Q: How can a nanobody hold a surface where greasy and aromatic side chains lie among charged ones? The target is a protein containing a resolvase/invertase-type recombinase catalytic domain.

Target sequence: MRAICFIQEVKSGDLTMRQQILICRKALRKLRWPCVQEVYAQAGTEDQPLSLRPGMADLLRAAADGEADVLIVVDAEHLHCGRPELEGLIASLLCYGIHTFGVKCGWIEPGGRHWMALPNYDSEV

Starting nanobody: QLQLVESGGGLVQAGGSMRLSCAASRNIIDFAMGWHRQAPGKQRELVAKILGDLTNYADSVKGRFTISRDNTKNTVYLQMNSLKVEDTAVYYCAAYLAPSRSEYWGQGTQVTVSS

Structure prediction before any mutation:
């Protein structure tokens, strides 16, 4: 799968931007998924709607152009948004054939019905 | 269709080891594979999962259990070491394929850990 990494920095988060980058890159090596783009949103932008955050235009463009197969994040909580907004993004990306994967939680599906989604387990990366 | 068949369960003393196997009816290279367990009167819980070489474990089994796969044999393994009485459950093999959103389950194998 051709992957785009999305990384939201927050000042008081459990993970720094660099920790999130390293977690995602290590997971991509273990998955053997090429990373076609890394997208970053700096601290302070997490209060914006997902569609307005830095790098979301690049993600949505890659989706529209069929240049990616999967969005990868460390975990669903690392998007730093409410559930309705998360559900909207995931559903929109699926319309372009883009799936969402959390390194810690696995595949993230609309409606929260994914049997492989678990409490936050650490990756063995 | 994908069929999953677990084997290797049985009775073991606490502190012992056991290896479960899950044989798949076809190639599993693109599947997320997992082991779940269900103790009597409890909810089914994920124990371990693997996609490619990426593995994740429940905190209760981390350091004691190891999931692995052999794609040439279409088989997933769960090596269980330092077994505890609380590990007693029916263990299920499961598979998930994201593009088709297809989910598959085995029949389960009983693991009983005696003190």
């Amino acid at each position: 799968m051709r992957a785009i990494c999305f990384i939201q920095e927050v000042k008081s988060g459990d993970l720094t931007m660099r920790q999130q980058i390293l977690i995602c890159r290590k997971a991509l090596r273990k998955l053997r998924w090429p990373c076609v783009q890394e997208v970053y949103a700096q601290a302070g932008t997490e209060d914006q709607p997902l569609s307005l955050r830095p790098g979301m235009a690049d993600l949505l463009r890659a989706a529209a152009d069929g240049e990616a197969d999967v969005l990868i994040v460390v975990d669903a909580e690392h998007l730093h948004c409410g559930r309705p907004e998360l559900e909207g993004l995931i559903a929109s990306l699926l319309c372009y054939g883009i799936h969402t994967f959390g390194v810690k939680c696995g595949w993230i599906e609309p409606g929260g019905r994914h049997w492989m989604a678990l409490p936050n387990y650490d990756s063995e990366v | 269709q994908l069929q999953l068949v677990e084997s290797g369960g049985g009775l073991v003393q606490a502190g012992g080891s056991m290896r479960l196997s899950c044989a798949a009816s076809r190639n599993i290279i693109d599947f997320a594979m997992g082991w779940h367990r269900q103790a009597p009167g409890k909810q089914r819980e994920l124990v371990a999962k693997i996609l490619g070489d990426l593995t994740n474990y429940a905190d209760s089994v981390k350091g004691r259990f190891t999931i692995s796969r052999d794609n040439t044999k279409n088989t997933v393994y769960l090596q269980m070491n330092s077994l505890k009485v609380e590990d007693t459950a029916v263990y299920y093999c499961a598979a998930y394929l994201a593009p088709s959103r297809s989910e598959y389950w085995g029949q389960g194998t009983q693991v009983t850990v005696s003190s």

A: It has to cover the nonpolar groups while leaving the polar ones a partner or access to water. All structures and outcomes here are computed predictions, not laboratory measurements. Each variant is compared with the template, the best design so far, and numbering is sequential rather than by an antibody scheme.

Q: Take glutamate in place of both Gly34 in the binder's CDR1 and Asp53 in CDR2. Gly34 grazes target Met116, while Asp53 forms a salt bridge with target Arg32 and meets Lys30 through packing and a backbone hydrogen bond. Would this variant lose grip?

A: Yes, its predicted grip loosens greatly, and no reliable pose emerges. The longer acid may misalign the salt bridge, or Glu34 may crowd its surroundings, but the two substitutions cannot be separated.

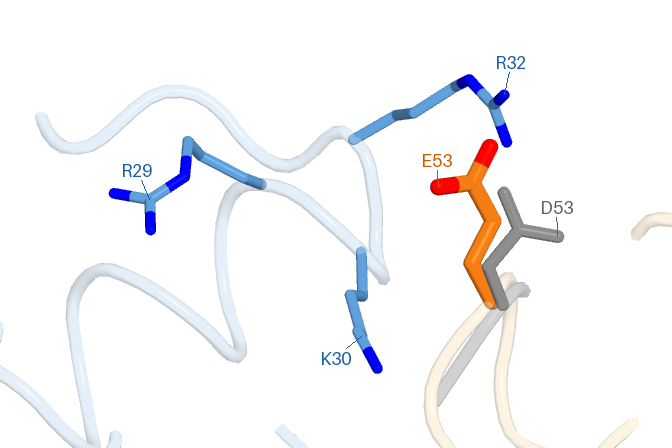
Glutamate (orange) in place of Asp53 (gray), overlaid on the template's pose, with target Arg29, Lys30 and Arg32 in blue. Throughout, dashed lines are the polar contacts of just the one model drawn; the text goes by what most predictions agree on, which may be fewer bonds.

Q: In the binder's CDR3, Ala98 rests on target Trp107. With proline in its place, would the complex be more or less stable?

A: Much less stable, by prediction, with no dependable arrangement of the partners. Proline restricts the backbone and removes an amide hydrogen, which may distort the loop.

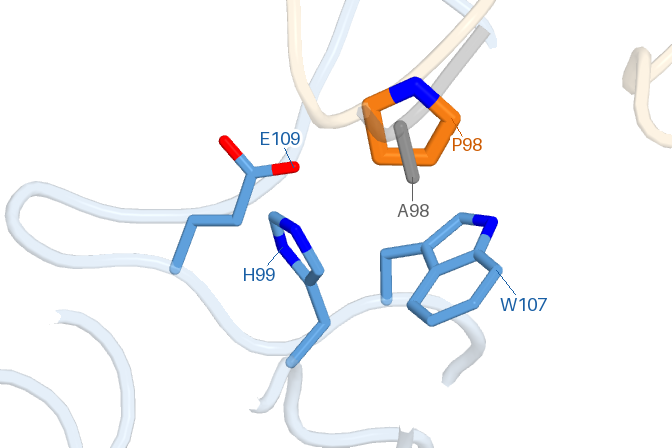
Proline in place of Ala98, with target His99, Trp107 and Glu109.

Q: Tyr96, also in CDR3, lies against target Trp107, Glu109, His114 and Trp115 and hydrogen-bonds to Glu109. Would you expect serine in its place to destabilise the complex?

A: Yes, the complex is likely destabilised. Ser96 keeps only the Trp115 contact, and the pose shifts, bringing binder Pro99 against target His99 and Trp107. That apparently cannot repay the loss of the ring and its hydrogen bond.

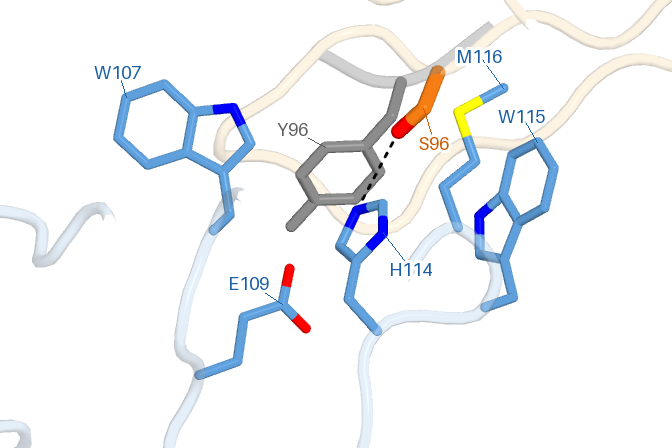
Serine in place of Tyr96, with target Trp107, Glu109 and Trp115.

Q: Does the nanobody bind better with valine in place of that same Tyr96, plus methionine in place of Ala58, a CDR2 residue without a lasting target contact?

A: No, predicted binding is far worse, and the pose is uncertain. Losing tyrosine's contacts is a plausible cause, though the methionine may contribute.

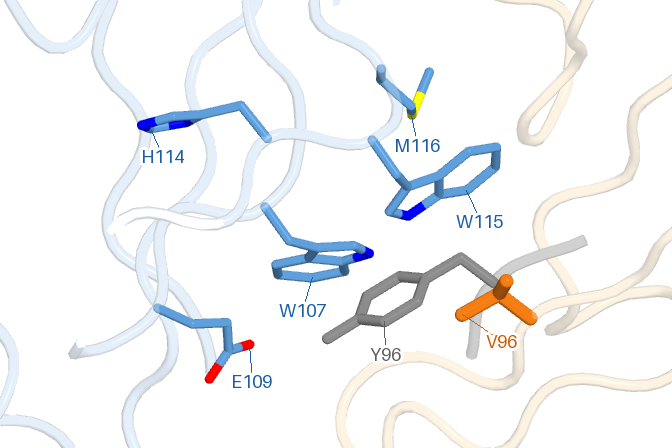
Valine in place of Tyr96, with target Trp107, Glu109 and Trp115.

Q: With serine in place of Ala98, beside target Trp107, does the variant retain less affinity than the template?

A: Yes, it is predicted to retain far less, and it cannot be placed reliably. A hydroxyl so close to the backbone may shed water without finding a partner.

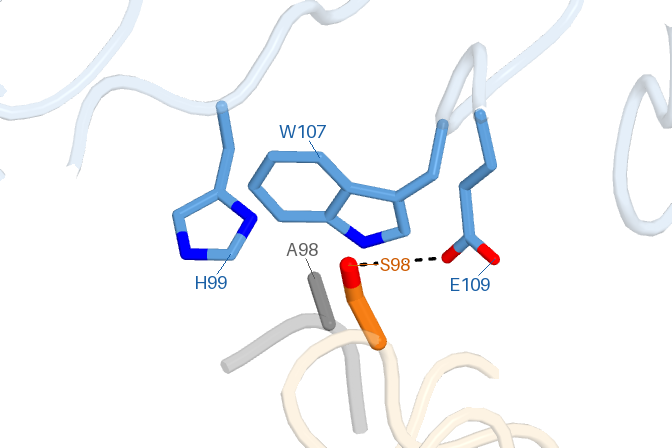
Serine in place of Ala98, with target His99, Trp107 and Glu109.

Q: Thr55 in CDR2 only brushes target Glu124. Would a variant with proline in its place lose grip?

A: Yes, its modelled grip loosens sharply, leaving no trustworthy pose. So faint a contact hardly explains this, but proline may bend the backbone that positions the binder's Asp53 and Leu54.

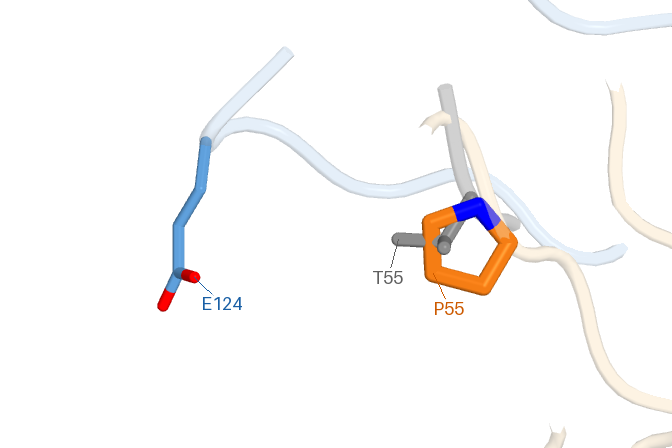
Proline in place of Thr55, with target Glu124.

Q: Leu51 in CDR2 nestles among target Leu31, Trp33, Phe101 and Trp107. If lysine went in, would the complex be more or less stable?

A: Far less stable in the prediction, with no settled binding mode. This hydrophobic patch probably offers nothing to compensate for burying a charge.

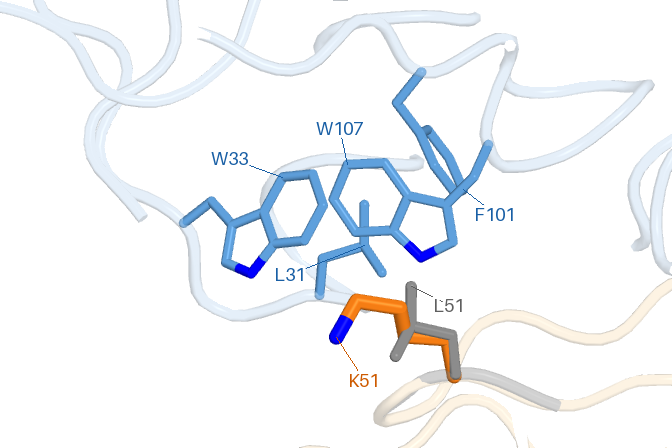
Lysine in place of Leu51, overlaid on the template's pose, with target Leu31, Trp33, Phe101 and Trp107.

Q: Would you expect threonine in place of Tyr96, the hydrogen-bond partner of target Glu109, to destabilise the complex?

A: Yes, it is likely destabilised severely, and its geometry is unresolved. Threonine has a hydroxyl but presumably lacks the reach and flat surface of tyrosine.

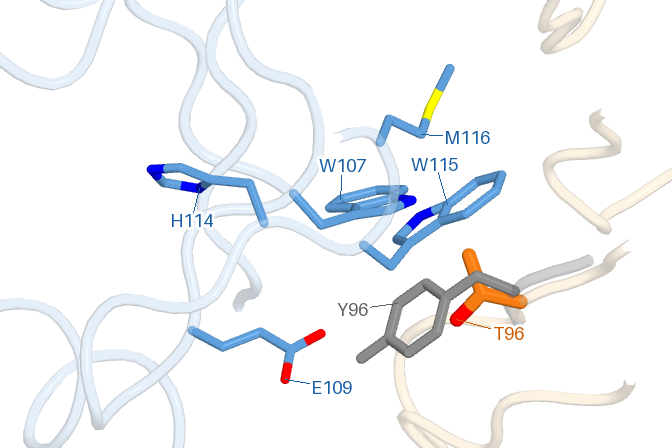
Threonine in place of Tyr96, with target Trp107, Glu109 and Trp115.

Q: Leu54 in CDR2 sits against Ala27, Lys30 and Leu31 on a target helix and Phe101 on a target strand. Is binding better with isoleucine in its place?

A: No, it is computed to be far worse, with no convincing pose. The two residues are similarly greasy, so shape is the likely problem: isoleucine branches closer to the backbone.

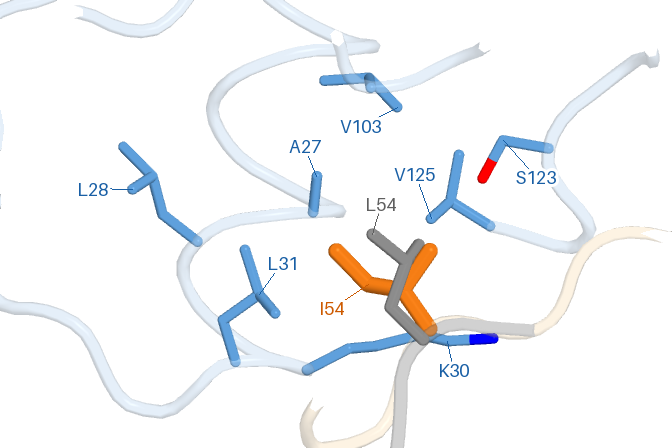
Isoleucine in place of Leu54, overlaid on the template's pose, with target Ala27, Lys30 and Leu31.

Q: With aspartate in place of Ala98, against target Trp107, does the variant retain less affinity?

A: Yes, its expected affinity is far lower, and its placement is unclear. A short acid may suffer both from the aromatic neighbour and from repulsion by target Glu109.

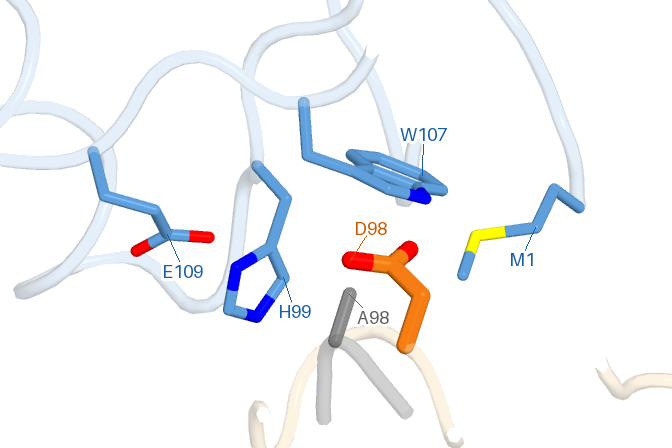
Aspartate in place of Ala98, with target His99, Trp107 and Glu109.

Q: Met33 in CDR1 makes only glancing contact with target Met116. Would a variant with valine in its place lose grip?

A: No, its predicted grip tightens, and it becomes the template. Val33 has no persistent target contact, but binder Asn56 gains a hydrogen bond to the backbone of target Val103, while binder Lys49 stops packing against Met116. The benefit seems indirect, perhaps a change in how the loops sit.

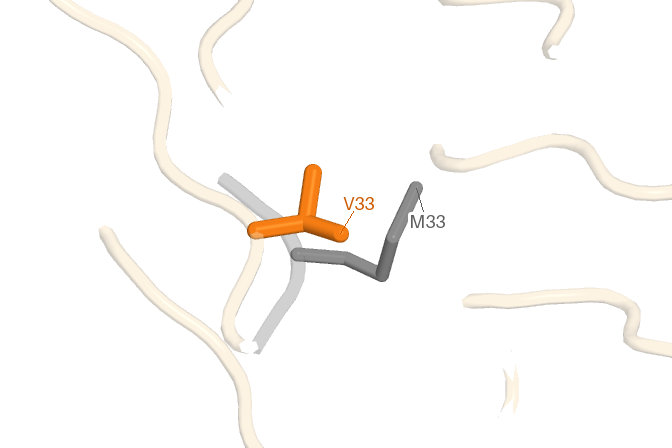
Valine in place of Met33, with no target residue close enough to draw.

Q: In this template, Tyr96 touches target Trp107, Glu109 and His114 and still hydrogen-bonds to Glu109. With tryptophan in its place, would the complex be more or less stable?

A: Much less stable, according to the prediction, and without a well-defined pose. Aromatic character alone seems insufficient, since the bulkier ring may fit poorly and lacks tyrosine's hydroxyl.

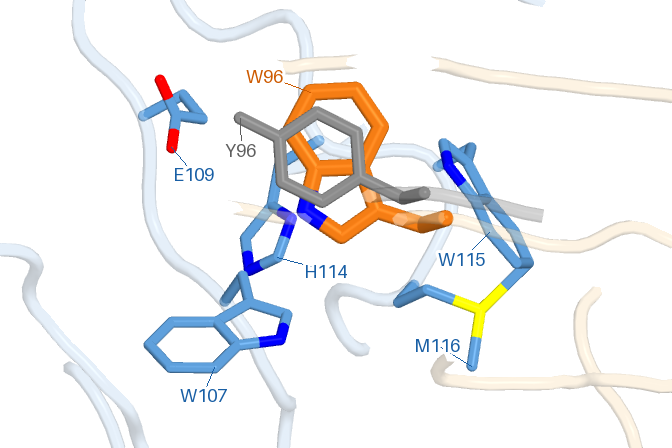
Tryptophan in place of Tyr96, with target Trp107, Glu109 and His114.

Q: Would you expect arginine in place of Tyr96, facing target Glu109, to destabilise the complex?

A: Yes, it is likely destabilised a great deal, and no contacts can be assigned with confidence. A flexible chain may be a poor replacement for the ring, even with a complementary charge.

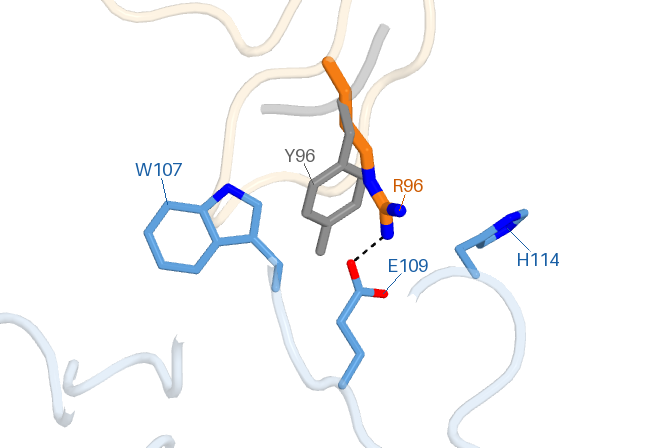
Arginine in place of Tyr96, with target Trp107, Glu109 and His114.

Q: The binder's Ala98 now touches target His99 as well as Trp107. Is binding better with isoleucine in its place?

A: No, modelled binding is far worse, with no credible pose. Branching next to the backbone may crowd this spot or strain the loop.

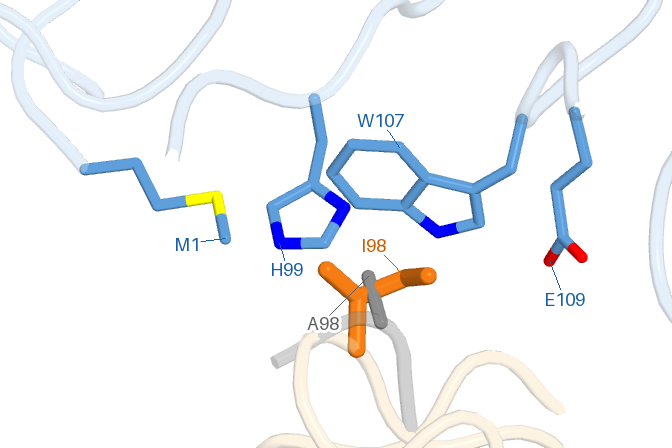
Isoleucine in place of Ala98, with target His99, Trp107 and Glu109.

Q: With tyrosine in place of Ala98, beside those same two target rings, does the variant retain less affinity than the template?

A: No, it is predicted to hold more, and it becomes the template, keeping Val33. Tyr98 hydrogen-bonds to target His99 and lies against His99, Trp107 and Glu109. Binder Pro99 also meets target His99, while binder Tyr96 leaves Trp107. A flat ring with a distant hydroxyl probably suits this partly aromatic, partly polar surface.

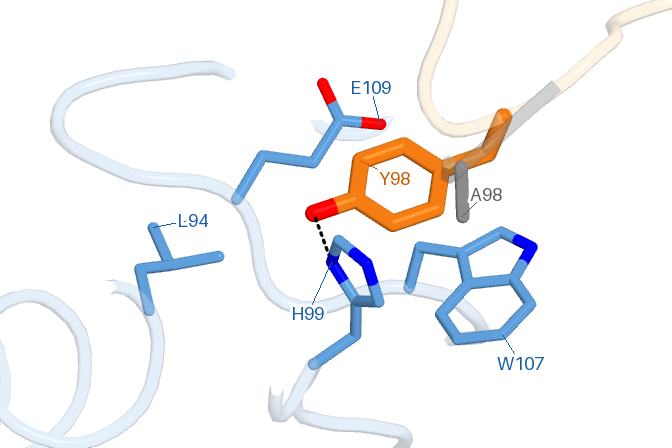
Tyrosine in place of Ala98, with target Leu94, His99, Trp107 and Glu109.

Q: The binder's Tyr96 now rests on target Glu109 and Trp115, keeping its hydrogen bond. Would arginine in its place make this template lose grip?

A: Yes, the computed grip loosens, though less drastically than with the earlier arginine substitution. Arg96 forms a salt bridge with Glu109 but loses the packing. Binder Tyr98 may steady the complex enough to preserve a pose, yet the charge pair seems worth less than tyrosine's contacts.

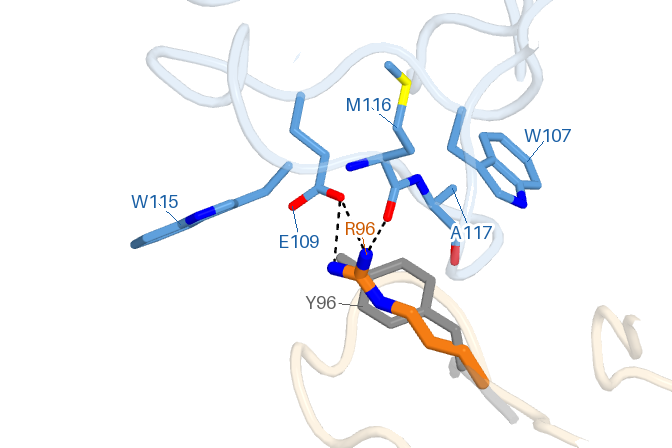
Arginine in place of Tyr96, with target Trp107, Glu109 and Trp115.

Q: If valine went in place of Leu54, which still contacts target Ala27, Lys30, Leu31 and Phe101, would the complex be more or less stable?

A: Far less stable, by prediction, and the nanobody has no clear placement. Valine is shorter and branches early like isoleucine, supporting the inference that leucine's shape matters here.

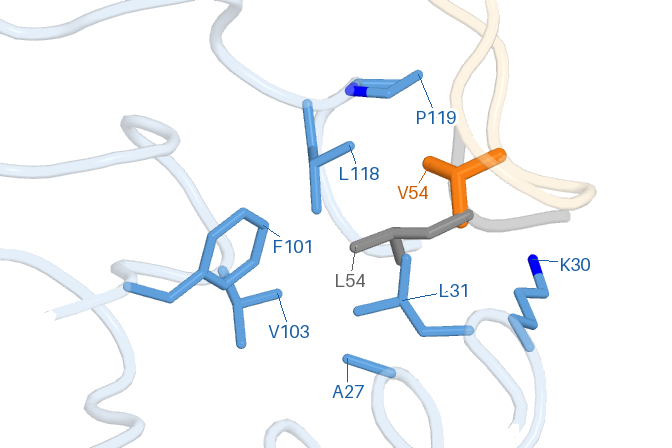
Valine in place of Leu54, with target Ala27, Lys30, Leu31 and Phe101.

Q: Ala32 in CDR1 skims target Trp115 and Met116, and Tyr57 in CDR2 skims target Leu118. Would you expect glutamate in place of Ala32, with methionine in place of Tyr57, to destabilise the complex?

A: No, the complex is likely stabilised, and both substitutions join the template. Glu32 presses against target Trp107 and Met116, binder Tyr96 gains contact with Met116, and Met57 only grazes Leu118. Glutamate's methylene groups may supply useful packing, but neither substitution can be credited alone.

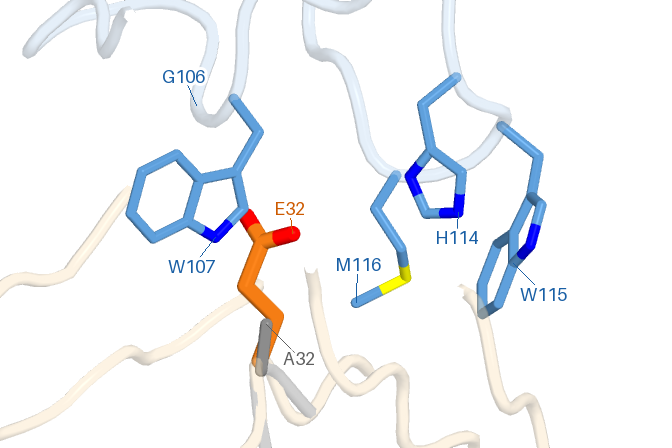
Glutamate in place of Ala32, with target Trp107, Trp115 and Met116.

Q: Which design ranks highest overall?

A: The one carrying Glu32, Val33, Met57 and Tyr98. It is predicted to bind far better than the starting nanobody, and its interface is modelled with confidence.

Its sequence: QLQLVESGGGLVQAGGSMRLSCAASRNIIDFEVGWHRQAPGKQRELVAKILGDLTNMADSVKGRFTISRDNTKNTVYLQMNSLKVEDTAVYYCAAYLYPSRSEYWGQGTQVTVSS

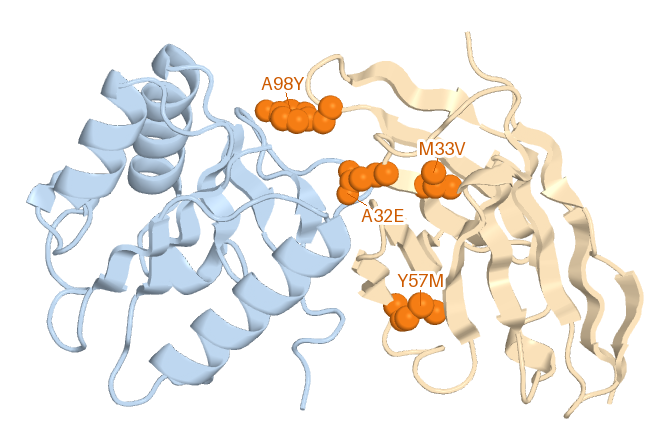
The whole final complex, with the target pale blue, the binder pale orange and side chains that differ from the start as orange spheres.

Q: What does this target want from a binder?

A: In CDR2, the predictions favor leucines at 51 and 54, covering the hydrophobic patch around target Leu31 and Phe101. In CDR3, they favor tyrosines at 96 and 98, which combine packing with hydrogen bonds to target Glu109 and His99, respectively. They also prefer binder Val33 to methionine, and favor Glu32 and Met57 as a pair.

Around these, binder Asp53 pairs with target Arg32 and binder Arg101 with target Glu109. Binder Lys49 and Asn56 hydrogen-bond to the target's backbone, while binder His36, Ala94, Glu103 and Trp105 gather around target Trp115, though no variant isolates these contributions.

The predictions argue against lysine at binder position 51, early branching at 54, proline at 55 or 98, and short polar or early-branched residues at 98. At 96, smaller, bulkier and positively charged replacements all fall short of tyrosine.